The target was an AlpA family transcriptional regulator from Acinetobacter.

Target sequence: MTLKEQYARVKQLASAPSTPEKIYTVKTGENAGMKRKVSAKPERVGLLPVSEKTIWEWVRQGKFPKPIKVSANVTVWRLSEIQAWMEEKGMGVSQ

Starting antibody Fv, with VH and VL each numbered sequentially: VH: QVQLVQSGAEVKKPGASVKVSCKAFGYTFTDFYIHWVRQAPGQGLEWVGWIDPEDGETNYAQKFQGRVTMTRDTSISTAYMELSRLRSDDTAVYYCARGWKLVFPLPIWGQGTMVTVSS VL: DIQMTQSPSSVSASVGDRVTIACRASESVSYWLNWYQQRPGKAPQLLIYAAFLVRSGVPSRFSGSGSGTDFTLTINSLQPEDFATYYCQQYRYYRLTFGGGTKLEIK

Folding the sequences together gives this model.
Amino acid sequence: MTLKEQYARVKQLASAPSTPEKIYTVKTGENAGMKRKVSAKPERVGLLPVSEKTIWEWVRQGKFPKPIKVSANVTVWRLSEIQAWMEEKGMGVSQ
Amino acid sequence: QVQLVQSGAEVKKPGASVKVSCKAFGYTFTDFYIHWVRQAPGQGLEWVGWIDPEDGETNYAQKFQGRVTMTRDTSISTAYMELSRLRSDDTAVYYCARGWKLVFPLPIWGQGTMVTVSS
Amino acid sequence: DIQMTQSPSSVSASVGDRVTIACRASESVSYWLNWYQQRPGKAPQLLIYAAFLVRSGVPSRFSGSGSGTDFTLTINSLQPEDFATYYCQQYRYYRLTFGGGTKLEIK
């Protein structure tokens, strides 16, 4: 039914491509020459086809709705504001 | 207002080519993709491809690869779709539509251009 | 390419009815799905984007739901102007695919 106000975290807004497992050789420090493994990561698909880094950069530049800090480690957006932003940018409704 | 205006109807013979135009009004032409979507009589919608007017990058549906060329002229805010080696089953209304480069709803459509391919 | 299957292909309903139209993707498209209405002789009109966001100006009787592979358009309390053909459309991977359409006819 009609929701009061839905909220989203950055991981629900952003997307990330899958990344394969990588093995690389440490180049500096006391572990130089040793092999290290970075685990494979599955694709994550959110509301927008951009990275979390891009969303935070847009916030910093004033190009995206400002988030709400609910607590020290919980930051959310109102979906109504995300929708208004999408309609302004993608559909030309703000004129 | 924001508007897409297409060229008029075309009648072509099999083997010919057709070039449909789509002129944009009321917005910055290079900020949005132009998509082309066709609809054969009594049939559903079929995506043909998109063009980015800023740099001319295109993406075509596999079915049309090798037969379609999408171009634009930014000086007159106009996109073009050319379809070659026409067959009778290319008979359709061809629409242009504006899509945001980030998310692809198509909120604004041209009026459509009927292309008829017959002997 | 991702295939979109709509069901039913047609439905006959009366003014005031509740109608549900389904759309299934051959692989996940997350929320990246739109719904369009097309009246005879007219260009399609966008109703719903991102699976559930109702476009500003679209009547509240229209709603969308779903994510991944299974999506639903619901029309509550059908009006005479709602008799049209409805299409879903996905846009994952920067390529678009439409469903085959659902024709909604007056009973």
């Amino acid at each position: 039914m009609t929701l009061k106000e839905q909220y989203a975290r950055v991981k629900q807004l952003a997307s990330a491509p899958s990344t394969p497992e990588k093995i690389y050789t440490v180049k500096t420090g006391e572990n130089a020459g040793m092999k290290r493994k970075v685990s494979a990561k599955p694709e994550r698909v959110g509301l927008l086809p951009v990275s979390e880094k891009t969303i935070w950069e847009w916030v910093r530049q004033g190009k995206f709705p400002k988030p709400i800090k609910v607590s020290a480690n919980v930051t959310v957006w109102r979906l109504s504001e995300i929708q208004a932003w999408m309609e302004e940018k993608g559909m030309g409704v703000s004129q | 207002q924001v508007q897409l205006v297409q060229s008029g109807a075309e009648v072509k013979k099999p083997g010919a080519s057709v070039k449909v135009s789509c002129k944009a009004f009321g917005y910055t032409f290079t900020d949005f993709y132009i998509h082309w979507v066709r609809q054969a009589p009594g049939q559903g919608l079929e995506w043909v491809g998109w063009i980015d007017p800023e740099d001319g990058e295109t993406n075509y549906a596999q079915k049309f690869q090798g037969r379609v060329t999408m171009t634009r002229d930014t000086s007159i805010s106009t996109a073009y779709m050319e379809l070659s080696r026409l067959r009778s089953d290319d008979t359709a209304v061809y629409y242009c539509a504006r899509g945001w480069k980030l998310v692809f709803p198509l909120p604004i459509w041209g009026q459509g251009t009927m292309v008829t391919v017959s002997s | 390419d991702i295939q979109m299957t709509q069901s039913p292909s047609s439905v006959s309903a009366s003014v005031g009815d509740r109608v549900t139209i389904a759309c299934r993707a051959s692989e996940s498209v997350s929320y990246w799905l739109n719904w369009y209405q097309q009246r005879p002789g007219k260009a399609p009109q966008l109703l719903i984007y991102a699976a559930f966001l109702v476009r500003s100006g679209v009547p509240s009787r229209f709603s969308g739901s779903g994510s991944g592979t299974d999506f639903t358009l619901t029309i509550n309390s059908l009006q005479p102007e709602d008799f049209a053909t409805y299409y879903c459309q996905q846009y994952r991977y920067y390529r678009l695919t439409f469903g085959g359409g659902t024709k909604l006819e007056i009973k």

Every structure and outcome here was computed, and none was measured in an experiment.

Step 1 was VL W32H. The complex bearing this edit was predicted to be about as tight as that of the starting design, which remained the reference. The tryptophan, in CDR-L1, had hydrogen-bonded to the backbone of target G46 and L47 and rested against L48 and P49. In a shifted pose, the smaller histidine met target V45 and bonded to its backbone instead, which may have made up for the loss.

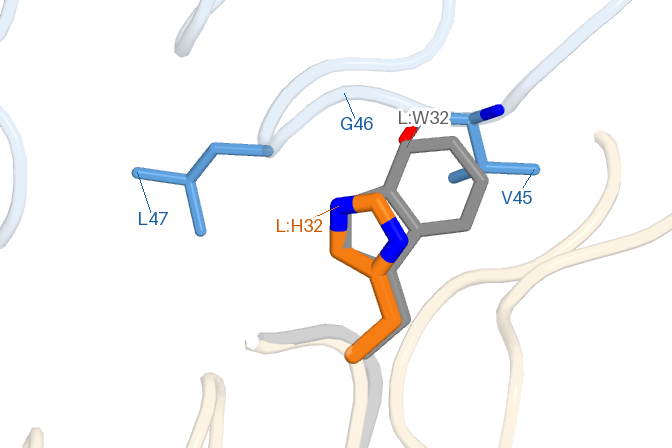
VL W32H near target V45, G46 and L47, with the old binder laid onto the new pose, the old side chain gray, the new one orange and target residues blue. The close-ups each come from a single predicted structure, whose polar contacts are dashed; the text goes by what most predictions agree on, which may be fewer bonds.

Step 2, VL S56G on the binder: predicted binding was flat against the reference. This CDR-L2 position hydrogen-bonded to target E87 through its backbone, so glycine could make the same bond without a side chain. Serine was retained.

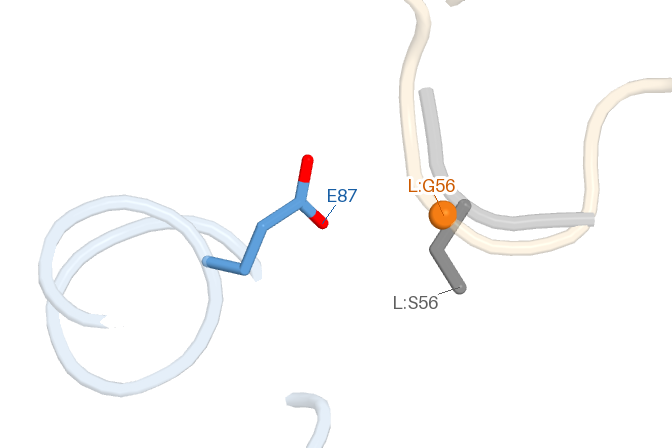
VL S56G beside target E87.

In step 3, the VH R98M form was predicted to grip the target less tightly than the reference, and it was dropped. The arginine, at the base of CDR-H3, had only grazed target G90, M91 and G92, and the variant could not be placed reliably. Such light contact did not explain the loss, though the charged, hydrogen-bonding side chain may have supported the CDR or suited the nearby target backbone.

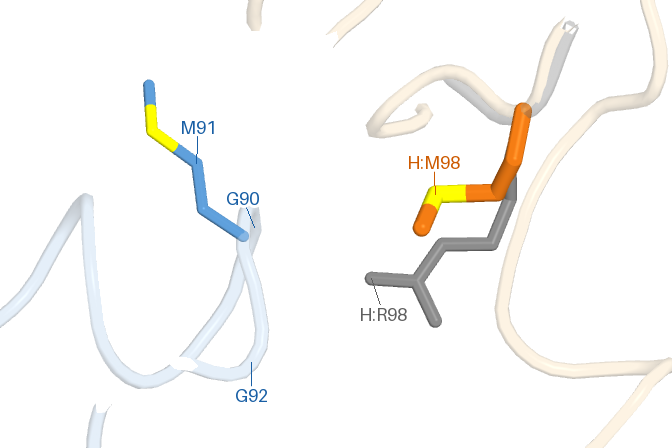
VH R98M laid onto the earlier pose, near target G90, M91 and G92.

Step 4 was VL V54N, and the modelled complex was likely no different in strength from the reference. Both residues bonded to target Q83 through the CDR-L2 backbone, suggesting that the side chain mattered little. Valine stayed.

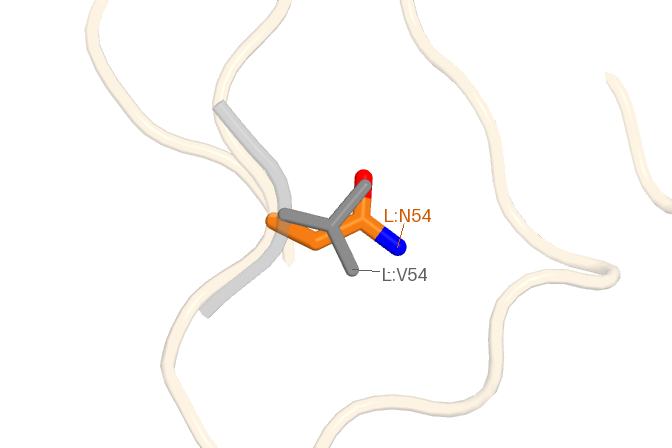
VL V54N, with no target residue close enough to be drawn.

Step 5, VL R55I: computed binding was down against the reference, so arginine was kept. This CDR-L2 residue had been in marginal contact with target E87, whereas isoleucine leaned on target M91 and the pose moved. VH W100 traded target K89 for P49, and VH F104 reached target P49 and M86, but VH L102 lost target W58 and VL S30 lost target V45. The cost may have come from this rearrangement or from removing a positive charge near a glutamate.

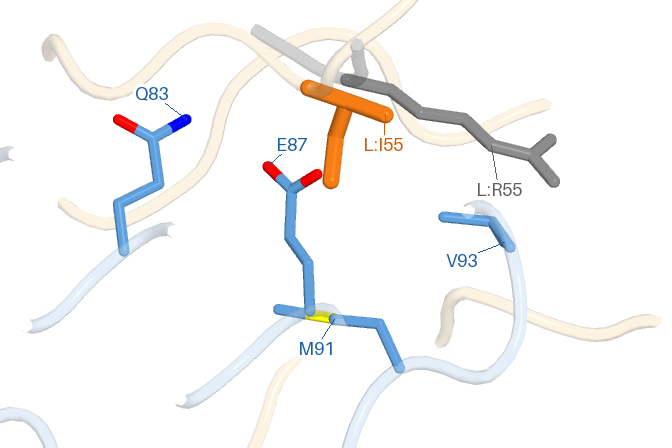
VL R55I among target Q83, E87, M91 and V93.

In step 6, the VL Y49M form was expected to hold the target less tightly than the reference and was set aside. Although a framework residue, the tyrosine had hydrogen-bonded to target Q83 and E87 while lying against M86, E87 and M91. No dependable pose emerged with methionine, which is hydrophobic but lacks the flat ring and hydroxyl that probably suited this partly polar helix face.

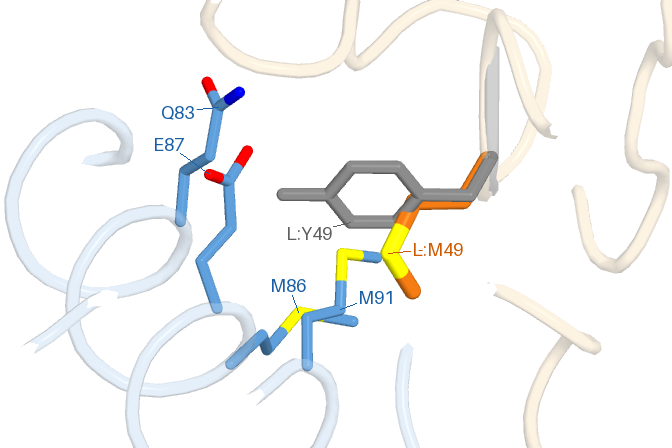
VL Y49M laid onto the earlier pose, facing target Q83, M86, E87 and M91.

Step 7 was VH F32L. Its complex was predicted to be looser than the reference, and the edit was not kept. The CDR-H1 phenylalanine had covered target G90, where the absence of a side chain lets a ring approach the backbone. Leucine found no lasting contact and the pose shifted, separating VH L102 from target W58 and VL L46 from target M91. New contacts, including a bond from VH R98 to the backbone of target G90, apparently did not compensate.

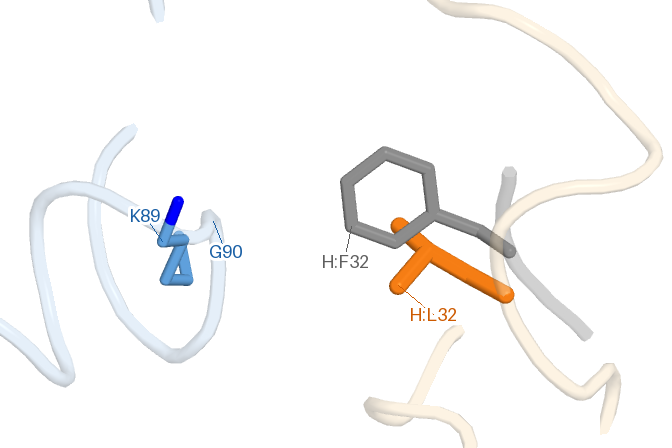
VH F32L beside target K89 and G90.

Step 8, VL Y49R: predicted binding was far down against the reference, and tyrosine again stayed. Its bonds to target Q83 and E87 and its packing along the helix gave way to a complex with no trustworthy pose. Arginine could in principle pair with target E87, but losing the ring and putting a charge beside target M86 and M91 plausibly cost much more.

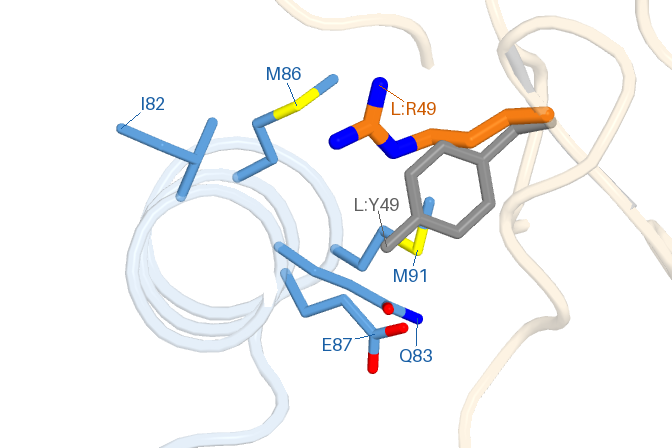
VL Y49R laid onto the earlier pose, near target I82, Q83, M86, E87 and M91.

In step 9, the VL L53F form was predicted to grip the target more tightly, and it became the reference. Leucine at this CDR-L2 position had reached only target Q83. Phenylalanine kept that contact and extended to target L47, L79, I82 and M86. The larger ring probably covered a hydrophobic patch between helix and loop that leucine had left open.

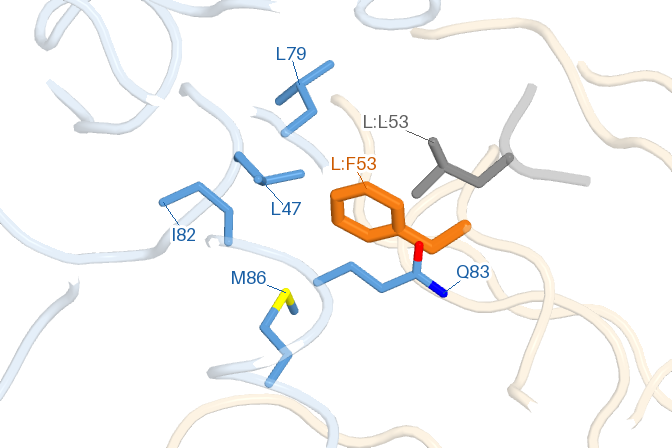
VL L53F among target L47, L79, I82, Q83 and M86.

Step 10 was VL Y93F, whose computed complex was about as tight as the new reference. Neither ring at this CDR-L3 position made persistent contact with the target, so removing the hydroxyl apparently took nothing from the interface. The edit was not carried forward.

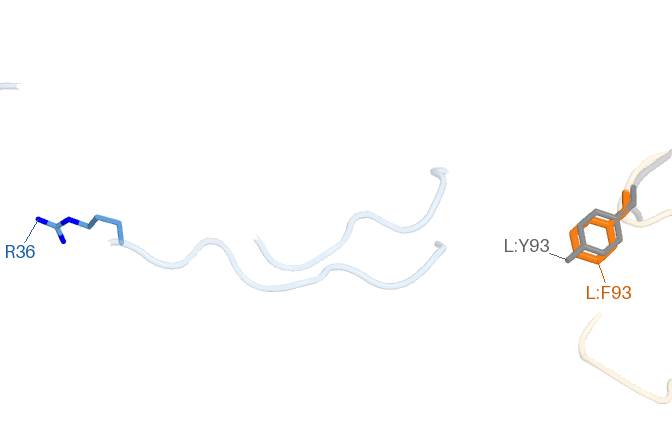
VL Y93F with target R36.

Step 11, VH P107S: modelled binding was level with the reference. Serine touched target M91 as the CDR-H3 proline had, and VH V103 picked up target M86 without evident benefit. The rigid ring seemed dispensable here, but with no gain the proline remained.

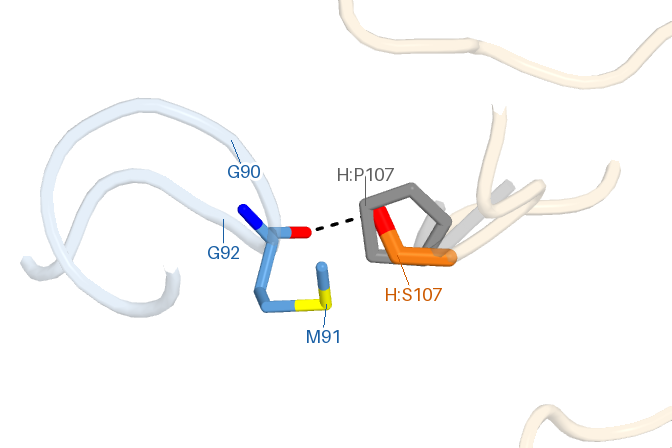
VH P107S near target G90, M91 and G92.

In step 12, the VH P105L form was expected to hold the target more tightly, and it became the reference, with VL L53F still in place. Both proline and leucine sat against target M91 from CDR-H3. The new contacts arose in CDR-H1, where VH Y27 met target V93, VH T28 formed a backbone-to-backbone hydrogen bond with that same valine, and VH D31 met target S94. A longer, less constrained residue may have fitted the methionine better and let the target's C-terminal tail settle against VH, although that link was indirect.

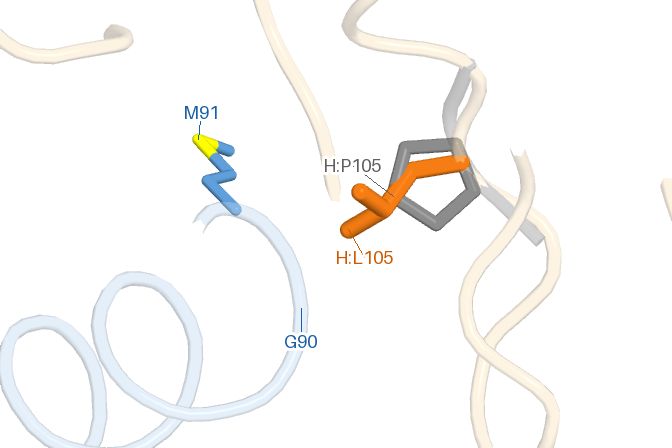
VH P105L beside target G90 and M91.

Step 13 was VL W32L. The complex was predicted to be no tighter or looser than the reference, which stood. Tryptophan had contacted target V45 and P49 and bonded to the backbone of G46 and L47. Leucine kept only target V45, and VH D31 also lost its contact with target S94. The contacts did not explain the even result, unless those interactions contributed less than their appearance suggested.

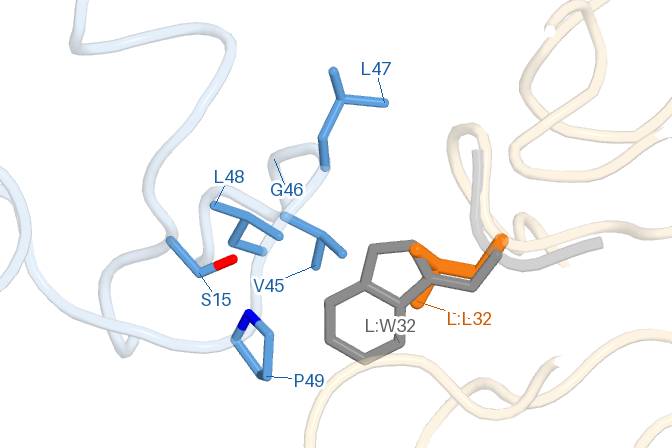
VL W32L near target S15 and the loop from V45 to P49.

Step 14, VH D31E: expected binding was unchanged from the reference. Both acidic residues in CDR-H1 lay against target S94 and Q95 and bonded to the backbone of Q95. The end of the target chain seemed to accommodate the extra methylene, and aspartate was retained.

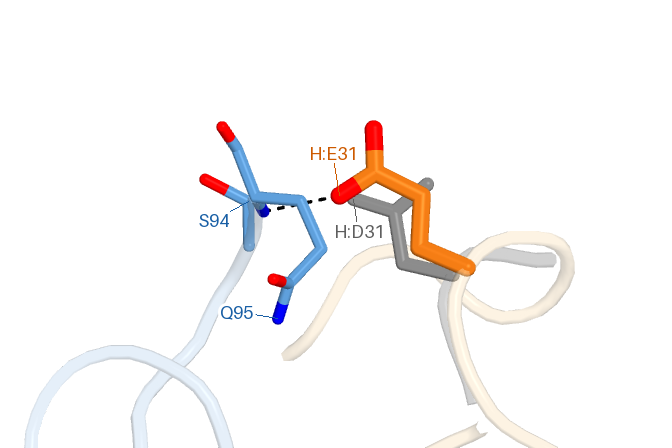
VH D31E beside target S94 and Q95.

In step 15, the VL W32Y form was predicted to grip about as tightly as the reference and was not adopted. Like tryptophan, tyrosine touched target V45 and P49 and bonded to the G46 backbone. It also lay against target L47, moved a backbone bond from L47 to L48 and bonded to target S15, while VH L105 reached target G90. The richer network brought no clear gain, perhaps because hydrogen bonds here largely replaced bonds to water.

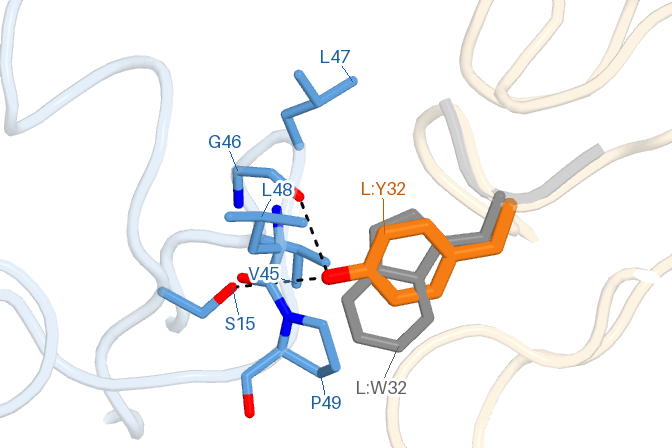
VL W32Y with target S15 and the loop from V45 to P49.

Step 16 was VL R55K, and the modelled complex was likely as tight as the reference, which kept its arginine. In this background arginine rested on target M91. Lysine did likewise, and VH W100 gained a hydrogen bond to target Q95. Set beside the isoleucine result, this suggested a preference for a long, positively charged side chain, though the two edits were made on different references.

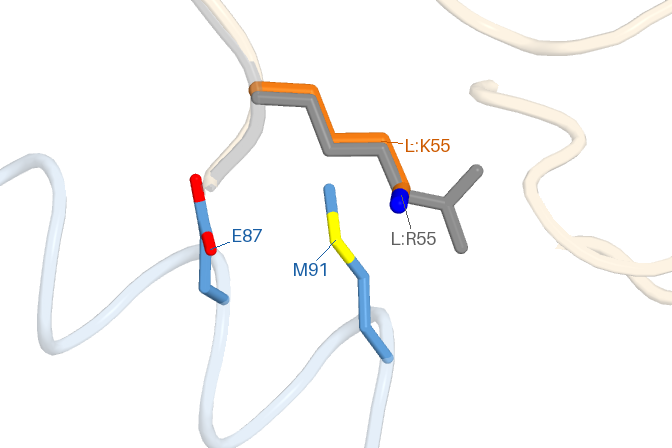
VL R55K near target E87 and M91.

Step 17, VH L105M: computed binding was flat against the reference, so leucine stayed. Methionine preserved the contact with target M91 and added G90. Either flexible hydrophobic side chain appeared to serve at this CDR-H3 position.

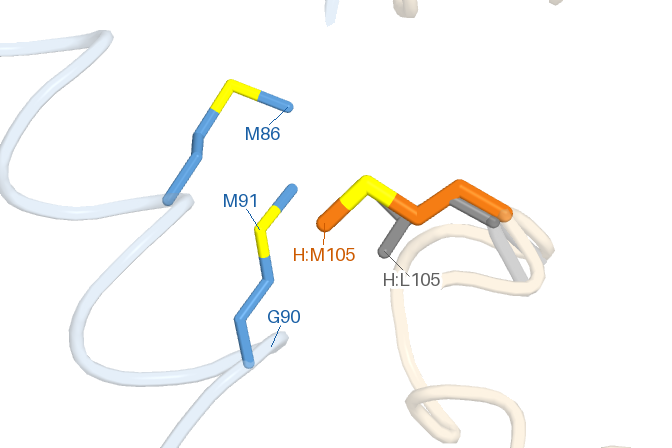
VH L105M among target M86, G90 and M91.

The best design overall carried VL L53F and VH P105L. It was predicted to bind far better than the start, and its interface was modelled with confidence.

Final sequence: VH: QVQLVQSGAEVKKPGASVKVSCKAFGYTFTDFYIHWVRQAPGQGLEWVGWIDPEDGETNYAQKFQGRVTMTRDTSISTAYMELSRLRSDDTAVYYCARGWKLVFLLPIWGQGTMVTVSS VL: DIQMTQSPSSVSASVGDRVTIACRASESVSYWLNWYQQRPGKAPQLLIYAAFFVRSGVPSRFSGSGSGTDFTLTINSLQPEDFATYYCQQYRYYRLTFGGGTKLEIK

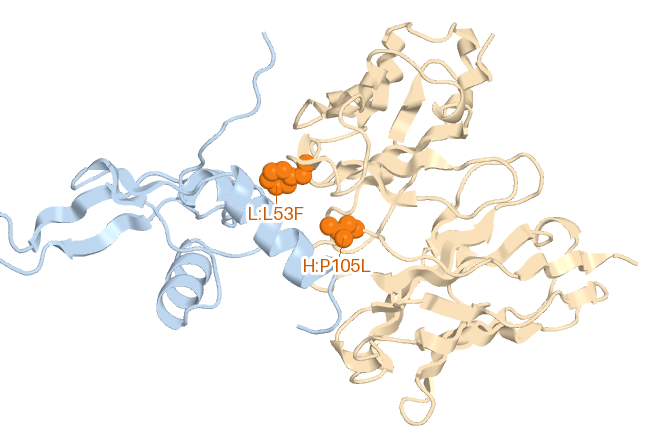
The whole final complex, with the target pale blue, the binder pale orange and the side chains changed by VL L53F and VH P105L as orange spheres.

The predictions favored a binder that covered the target's helical stretch from L79 to M91 with aromatic and hydrophobic side chains. That meant tyrosine at VL 49, combining packing with bonds to target Q83 and E87, and phenylalanine at VL 53 for the patch around target L79, I82 and M86. It also meant phenylalanine at VH 32 over target G90, and leucine or methionine at VH 105 against target M91. Arginine was preferred at VH 98, where it ultimately bonded to the backbone of target G90 and G92, and arginine or lysine at VL 55. VH W100 and VH L102 supplied further packing and VL R92 formed a salt bridge with target E43, but these were never varied.

The edits to avoid, by the same predictions, were those that removed the ring at VL 49 or VH 32, above all arginine at VL 49, and those that exchanged the positive charge at VH 98 or VL 55 for a hydrophobic side chain. VL 32, 54, 56 and 93 and VH 31 and 107 tolerated the substitutions tried, with no predicted gain in binding.